# Reading an antibody interface with a Clostridium DUF3783 protein

The starting design is an antibody Fv that sits across helices and strands of a DUF3783 domain-containing protein from Clostridium. Every structure and outcome described here reflects a computed view of the interface, not a laboratory measurement.

Target sequence: MNILKDRLIIAYGLNDEEIDKLNIKFKDICIKPCVSINENMGEYTLEHILKEESLSDSDTKLPEEKVIIFNGFLGVYLQQAVKKVREVLGAKPILASTTPNSVKMTLHELIDHLVKERQYYQK

Starting design: VH: EVQLVQSGAEVKKPGESLKISCKGSGYTSTDNTVGWVRQMPGKGLEWMGIIDLDISLIRYSPSFQGQVTISADKSISTAYLQWSSLKASDTAMYYCARREVDLEKDELKIYWGQGTLVTVSS VL: QSVLTQPPSVSGAPGQRVTISCTGSSSIIWVVEEVHWYQQLPGTAPKLLIYGNNKRASGVPDRFSGSKSGTSASLAITGLQSEDEADYYCQSVNFLYARWVFGGGTKLTVL

Predicted structure:
């Protein structure tokens, strides 16, 4: 089974209301509800999240950011996913997608890179 | 049928301001993103930036950040590209482009305006 | 900054197959990038041929096809016709960062 093909949204740093807004907005193109990750999951990889594996909490907390990661959104679906997020949450969340390589990074590594690159790509 | 109609050709002098327009009609989707593309004489296509008319989100190519202003008036379905002080190197053809998405057909269309030729010379 | 490299020109005889390459310098491992291809006839606006690496735009004949592997993409044209003589551009599209980078363009000459 290719875990990269099923559409799923992984969210970090969103409150319950924001998660509810995403679930409603994406109902037609993403049946599964968002998976919420927390500040203690820095040692998880995206692959662990997609396979629903449990690991121990990290000693170091993830930074205070809003991050939304799209899995299985390709082509016009990814284009629409970005627009849907911007419509309900504005420009503040940092956006990423899973790839064969990114799925193997820890959340610490991934989110650190996303924060650094925001100033070059998402201004 | 989607149409993008751009304002007419401009002949300007260095230092003058200019605002050109791209008016759209005939939309069938909710993706209201307009992109601007420059093509200098005899050269290739260069992406300048985009604007999403629904949420007024603007993104510039790094090469054009601070060089131009992109804006829109959603009430008349029009996007704008604007210079405060033109240079001779701004002489080029300027295109607007808009995408239209049909999720049911898994289809993307990109519509282009006819182009606006801007000539900046003494 | 991504740079997309295309050959400046390619040529072929009528009926033959040509390919046009589009090579990126690097990819960002947490971002999906897609390649679009455009045809630009002299004096006209560009026209979309291929989107999403390999999908033909509406009305484009099946003799045009696209592919992508890693940081390299290719446009193939079979059954070459005189009206195919044009400039061809690849474009790297990143919806997450709203980044649309064009290649330098390839002039196709039909001999």

Numbering runs sequentially along each chain rather than following an antibody scheme. Binder residues carry VH or VL, and all others belong to the target.

VH lies along the target helix from V76 to E87. VH V101 and VH L103 rest against V76 and Q80, while VH D52 and VH D54 form salt bridges with K83. VL L96 meets the strand residues F70, L95 and A96, and VL W30 and VL Y97 reach the helix running from L110 to Y121. Each round is compared with the parent, the best design so far.

## CDR-L3 and the target's strands

Q: What does VL L96F, in CDR-L3, do to the interface?

A: It is predicted to be beneficial and is carried forward. Leucine touches F70, L95 and A96. Phenylalanine also reaches L78, V82 and S97, and its backbone hydrogen bonds to R86. The larger ring probably fills more of the hydrophobic space between strands and helix. Elsewhere, VL Y97 gains contact with R118, while CDR-L1 loses hydrogen bonds to S97 and T99.

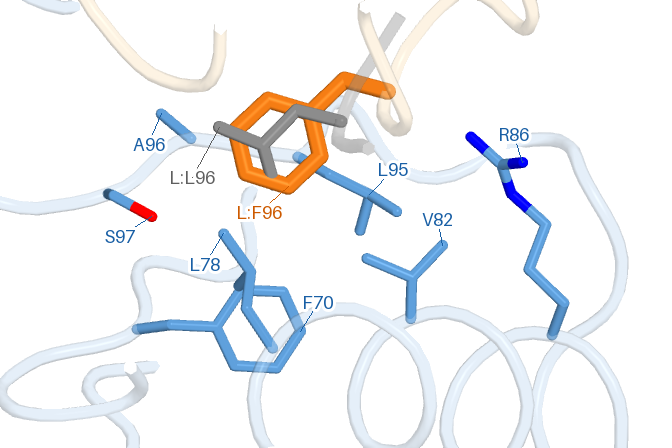
VL L96F, with the old side chain in gray, the new one in orange, and target residues including F70, L78, V82 and L95 in blue. Dashes in these pictures mark polar contacts in a single prediction; the discussion ignores those that don't recur across predictions.

Q: How does VH L57E + VL F95Y, in CDR-H2 and CDR-L3, fare?

A: The modelled interaction gets stronger, and both mutations join the parent. VL Y95 keeps the ring contact with Q79, adds a hydrogen bond to it and touches L78. VH L57 only grazes R86, and its replacement finds no lasting partner. A hydroxyl suits a neighboring glutamine, but neither mutation is tested alone, so the credit cannot be assigned.

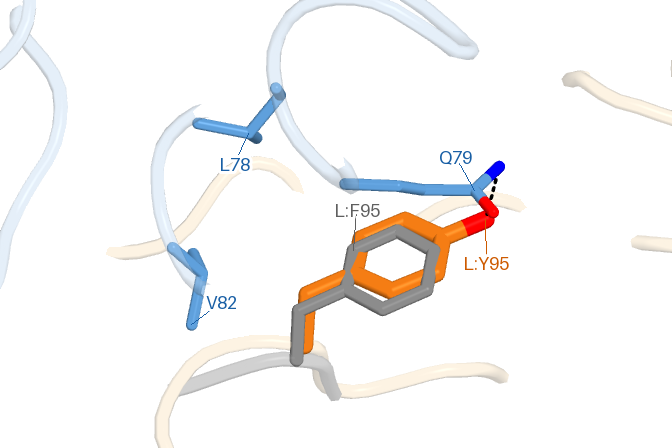
VL F95Y beside target L78, Q79 and V82.

Q: What happens when VL F96L restores leucine in this parent?

A: The change is predicted to be neutral, and the parent keeps phenylalanine. Leucine gives up L78, V82 and S97 while retaining F70, L95 and A96. This tempers the first round: the ring's advantage may be modest or depend on its neighbors.

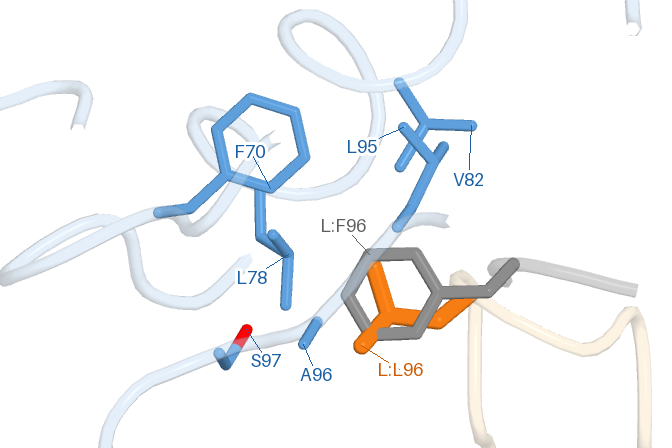
VL F96L among target F70, L78, V82, L95, A96 and S97.

## The VH loops along the K83 helix

Q: What follows from VH L108D in CDR-H3?

A: The predicted effect is strongly negative, so leucine stays. Leucine only brushes V76 and Q79, whereas aspartate contacts V76 and hydrogen bonds to Q79, so the contacts do not explain the loss. One possibility is that partly burying a charge costs more than the hydrogen bond repays.

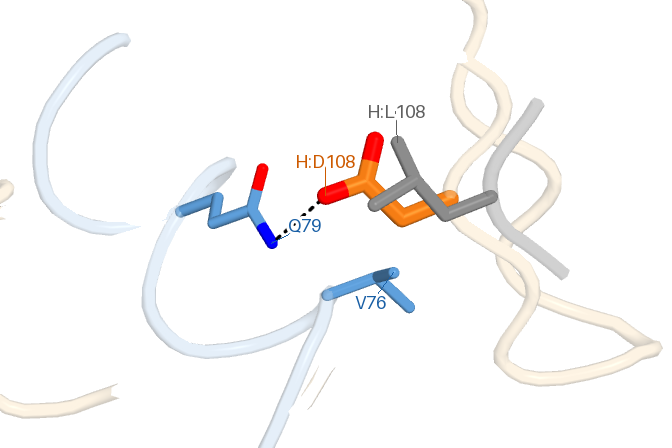
VH L108D next to target V76 and Q79.

Q: How does the design respond to VH D54Q in CDR-H2?

A: Its modelled interaction gets much weaker, and the mutation is dropped. Aspartate forms a salt bridge with K83, while the uncharged glutamine holds no consistent contact. VH I55 also leaves R86 and E87, and VL E34 loses its hydrogen bond to G75. The charge pair may therefore help seat the whole Fv.

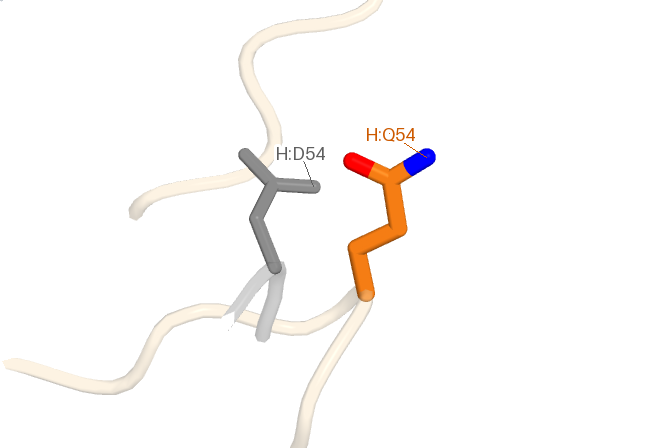
VH D54Q, with the old binder overlaid on the new pose and no target residue near enough to draw.

## In and around CDR-L3 and the VH loops

Q: What is the effect of VL W100Y in CDR-L3?

A: The predicted effect is positive, and this variant becomes the parent. Neither ring makes sustained contact with the target, although VH T33 gains a hydrogen bond to K83. The benefit is presumably indirect, perhaps arising from how the smaller ring lets the loops settle.

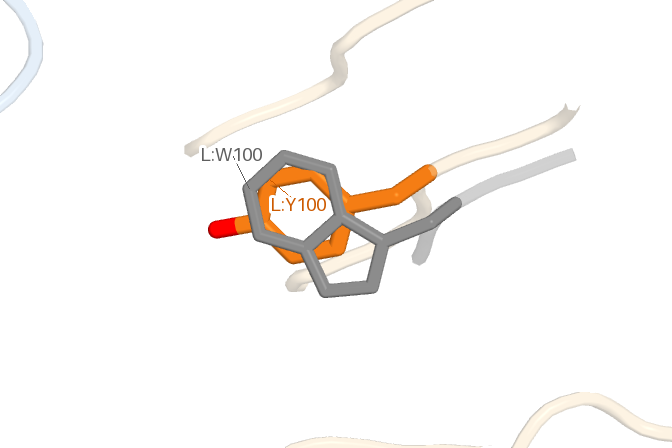
VL W100Y, with no target residue close enough to be shown.

Q: Where does VH D54F + VH R99K, in CDR-H2 and CDR-H3, lead?

A: The pair is predicted to be deleterious and is set aside. VH F54 touches E87 but cannot form the salt bridge with K83. VH K99 keeps the hydrogen bond to Q79 but loses arginine's packing there. VH D31 and VH T33 also lose their polar links to K83. Like charges are less crowded, yet this apparently does not compensate. The result fits a preference for VH D54 without isolating it.

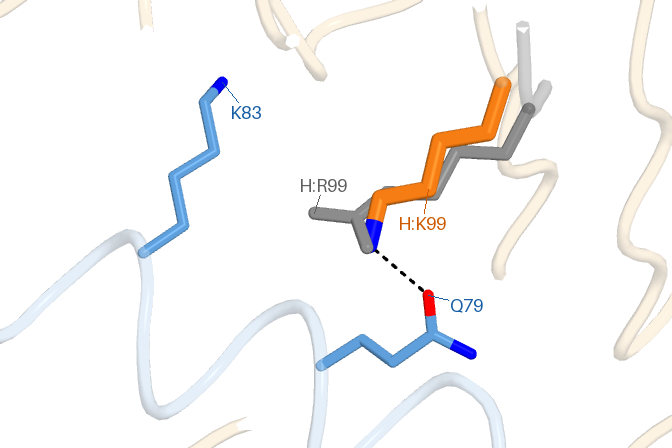
VH R99K near target Q79 and K83.

Q: What does tryptophan do in CDR-L3, as VL F96W?

A: It is predicted to be strongly deleterious, so phenylalanine remains. Tryptophan touches the same residues and adds a backbone hydrogen bond to R86, leaving no obvious explanation in the contacts. Its bulkier ring may fit only with strain.

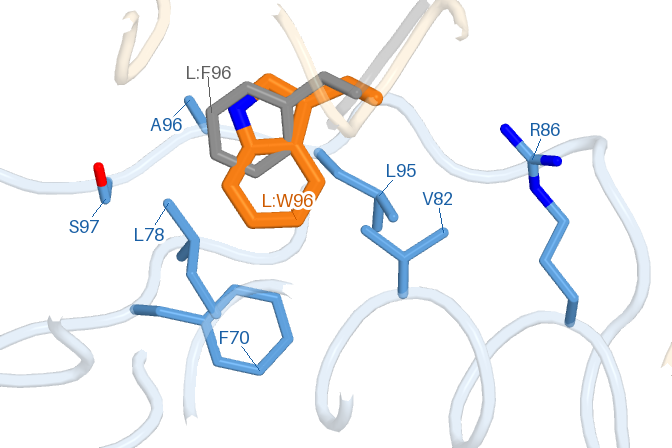
VL F96W among target residues including F70, L78, V82, R86 and L95.

Q: How does VL N94D, also in CDR-L3, compare with the parent?

A: The modelled interaction gets weaker, and asparagine is retained. Its hydrogen bond to Y121 disappears, and aspartate finds no replacement, although VH D106 gains contact with Y77. The side chains are similar in shape, so the cause may be the added charge or the loss of the amide's hydrogen bond donor.

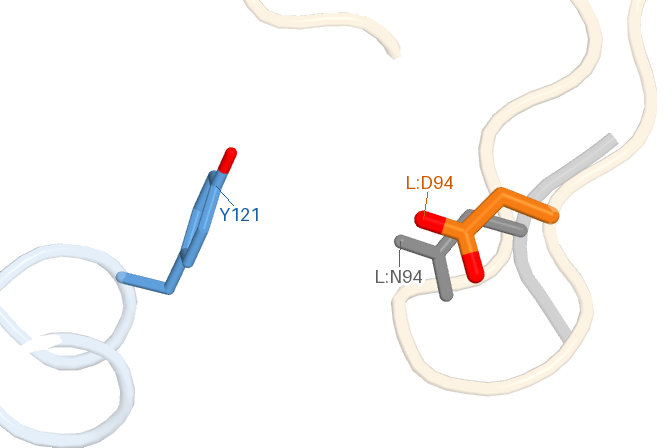
VL N94D beside target Y121.

## CDR-L1 and the other contact loops

Q: What comes of VL W30Q in CDR-L1?

A: The predicted effect is neutral, leaving the parent unchanged. Tryptophan lies against S102, M105, L110 and H113, and glutamine keeps none of these contacts. A broad contact can evidently contribute little. The hydrogen bond from VH T33 to K83 also vanishes, suggesting that it is dispensable too.

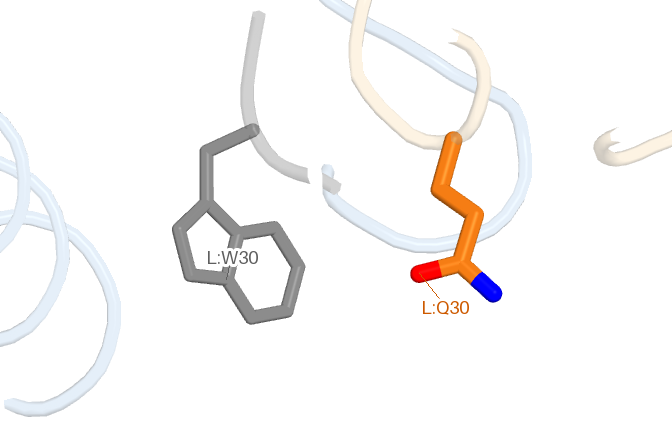
VL W30Q, with the old binder superimposed on the new pose and no target residue within drawing range.

Q: How does VH L103F + VL E33D, in CDR-H3 and CDR-L1, turn out?

A: The modelled interaction gets far weaker, and neither mutation is kept. VH F103 holds on to Y77 but loses leucine's contacts with V76 and Q80. VL D33 hydrogen bonds to Y121, which glutamate only skims. Other VH hydrogen bonds to Q79, Q80 and K83 disappear. A flat ring may fit this helix less well than branched leucine, though either mutation could be responsible.

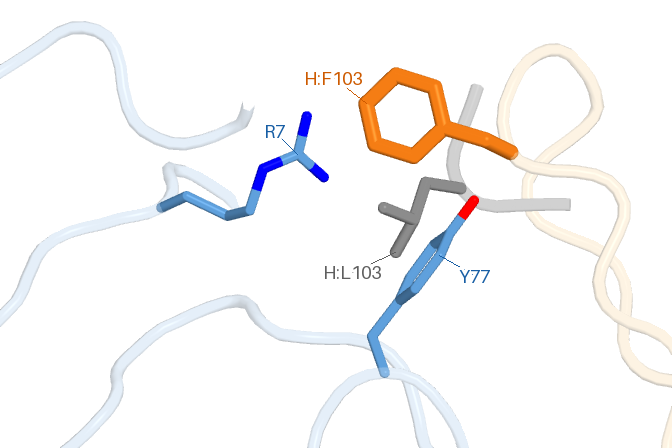
VH L103F near target R7 and Y77, with the old binder overlaid on the new pose.

Q: And threonine in CDR-L3, as VL F96T?

A: The predicted effect is strongly negative, and the parent stands. Of the surface that phenylalanine covers, threonine reaches only target L95. It is probably too small and polar. Together with leucine and tryptophan, this suggests a hydrophobic site with a limited range of acceptable sizes.

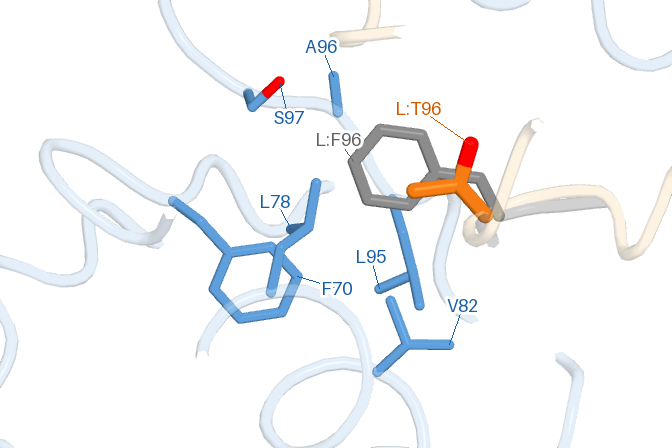
VL F96T with target F70, L78, V82, L95, A96 and S97.

Q: What does VL E34L change in CDR-L1?

A: It is predicted to be neutral and is not adopted. Glutamate hydrogen bonds to the backbone of G75, whereas leucine has no persistent target contact. VH R99 loses its hydrogen bond to Q79 but also its closeness to the like-charged K83. These effects may be small, or they may offset each other.

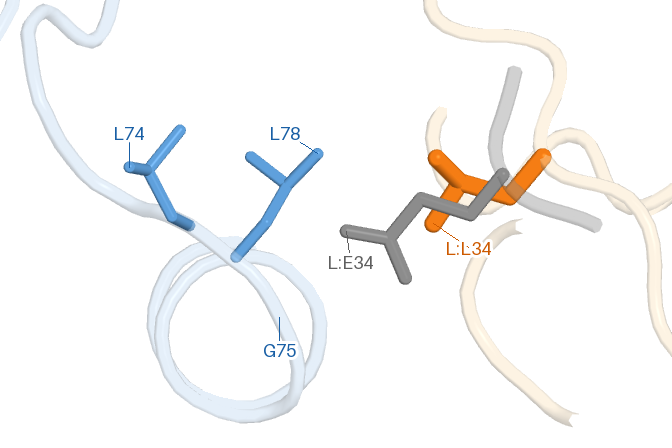
VL E34L near target L74, G75 and L78.

Q: What is the result of VH I55Y + VL E34N, in CDR-H2 and CDR-L1?

A: The combination is predicted to be deleterious and is discarded. VH I55 spans R86 and E87, while tyrosine touches only E87. VL N34 loses the bond to G75 and just grazes L78. New hydrogen bonds from VH T30 and VH D31 do not rescue the design. Since VL E34L is tolerated, the tyrosine is a plausible cause, but asparagine could carry its own cost.

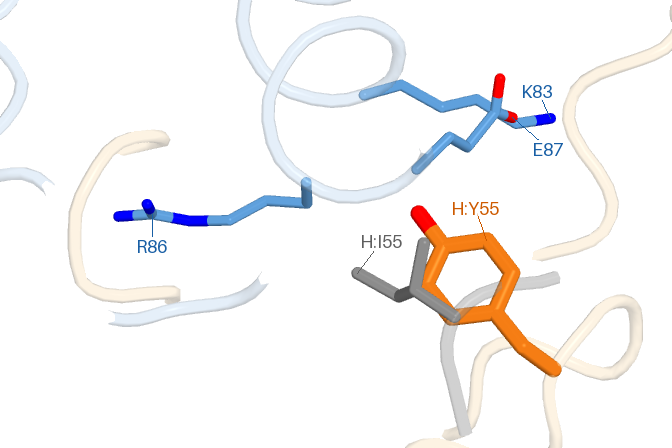
VH I55Y beside target K83, R86 and E87.

Q: How does the interface respond to VH L103Y + VL R99I, in CDR-H3 and CDR-L3?

A: The predicted effect is negative, so the parent is retained. VH Y103 keeps V76 and Q80 but loses both the packing and the backbone hydrogen bond with Y77. VL I99 touches Y121, as arginine does. Again an aromatic ring covers only part of what VH L103 covers, which may explain the loss, although the VL mutation could contribute.

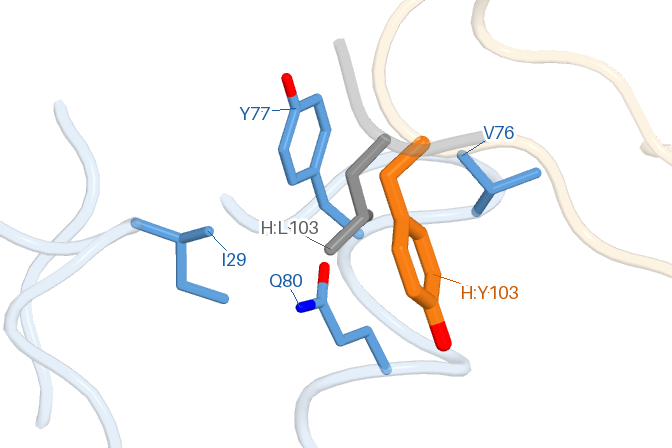
VH L103Y among target I29, V76, Y77 and Q80.

## The whole interface

The best design carries VH L57E + VL F95Y + VL L96F + VL W100Y, and its modelled interaction is much stronger than that of the start. Its interface is predicted with confidence, though real binding remains untested.

Final design: VH: EVQLVQSGAEVKKPGESLKISCKGSGYTSTDNTVGWVRQMPGKGLEWMGIIDLDISEIRYSPSFQGQVTISADKSISTAYLQWSSLKASDTAMYYCARREVDLEKDELKIYWGQGTLVTVSS VL: QSVLTQPPSVSGAPGQRVTISCTGSSSIIWVVEEVHWYQQLPGTAPKLLIYGNNKRASGVPDRFSGSKSGTSASLAITGLQSEDEADYYCQSVNYFYARYVFGGGTKLTVL

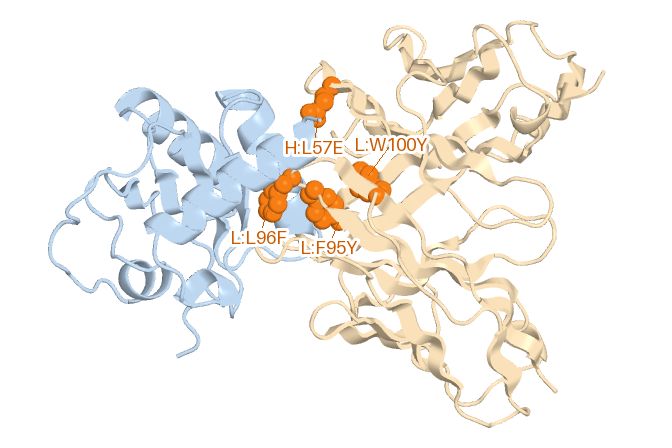
The final complex, with the target in pale blue, the binder in pale orange, and side chains that differ from the start as orange spheres.

The predictions favor a medium to large hydrophobic side chain at VL 96, facing target F70, L78, V82 and L95. Phenylalanine fits and leucine can come close, while tryptophan and threonine are strongly disfavored. They also favor aspartate at VH 54 opposite K83, asparagine at VL 94 beside Y121, leucine over aspartate at VH 108, and tyrosine over tryptophan at VL 100.

Paired mutations give more tentative support to tyrosine at VL 95 near Q79, and to branched aliphatic side chains at VH 55 and VH 103 along the helix. VL 30 and VL 34 each tolerate a substitution that removes their contacts. The changes to avoid, on these predictions, are removing the VH D54 charge, adding acids at VH 108 or VL 94, and overfilling or underfilling the hydrophobic site around VL 96.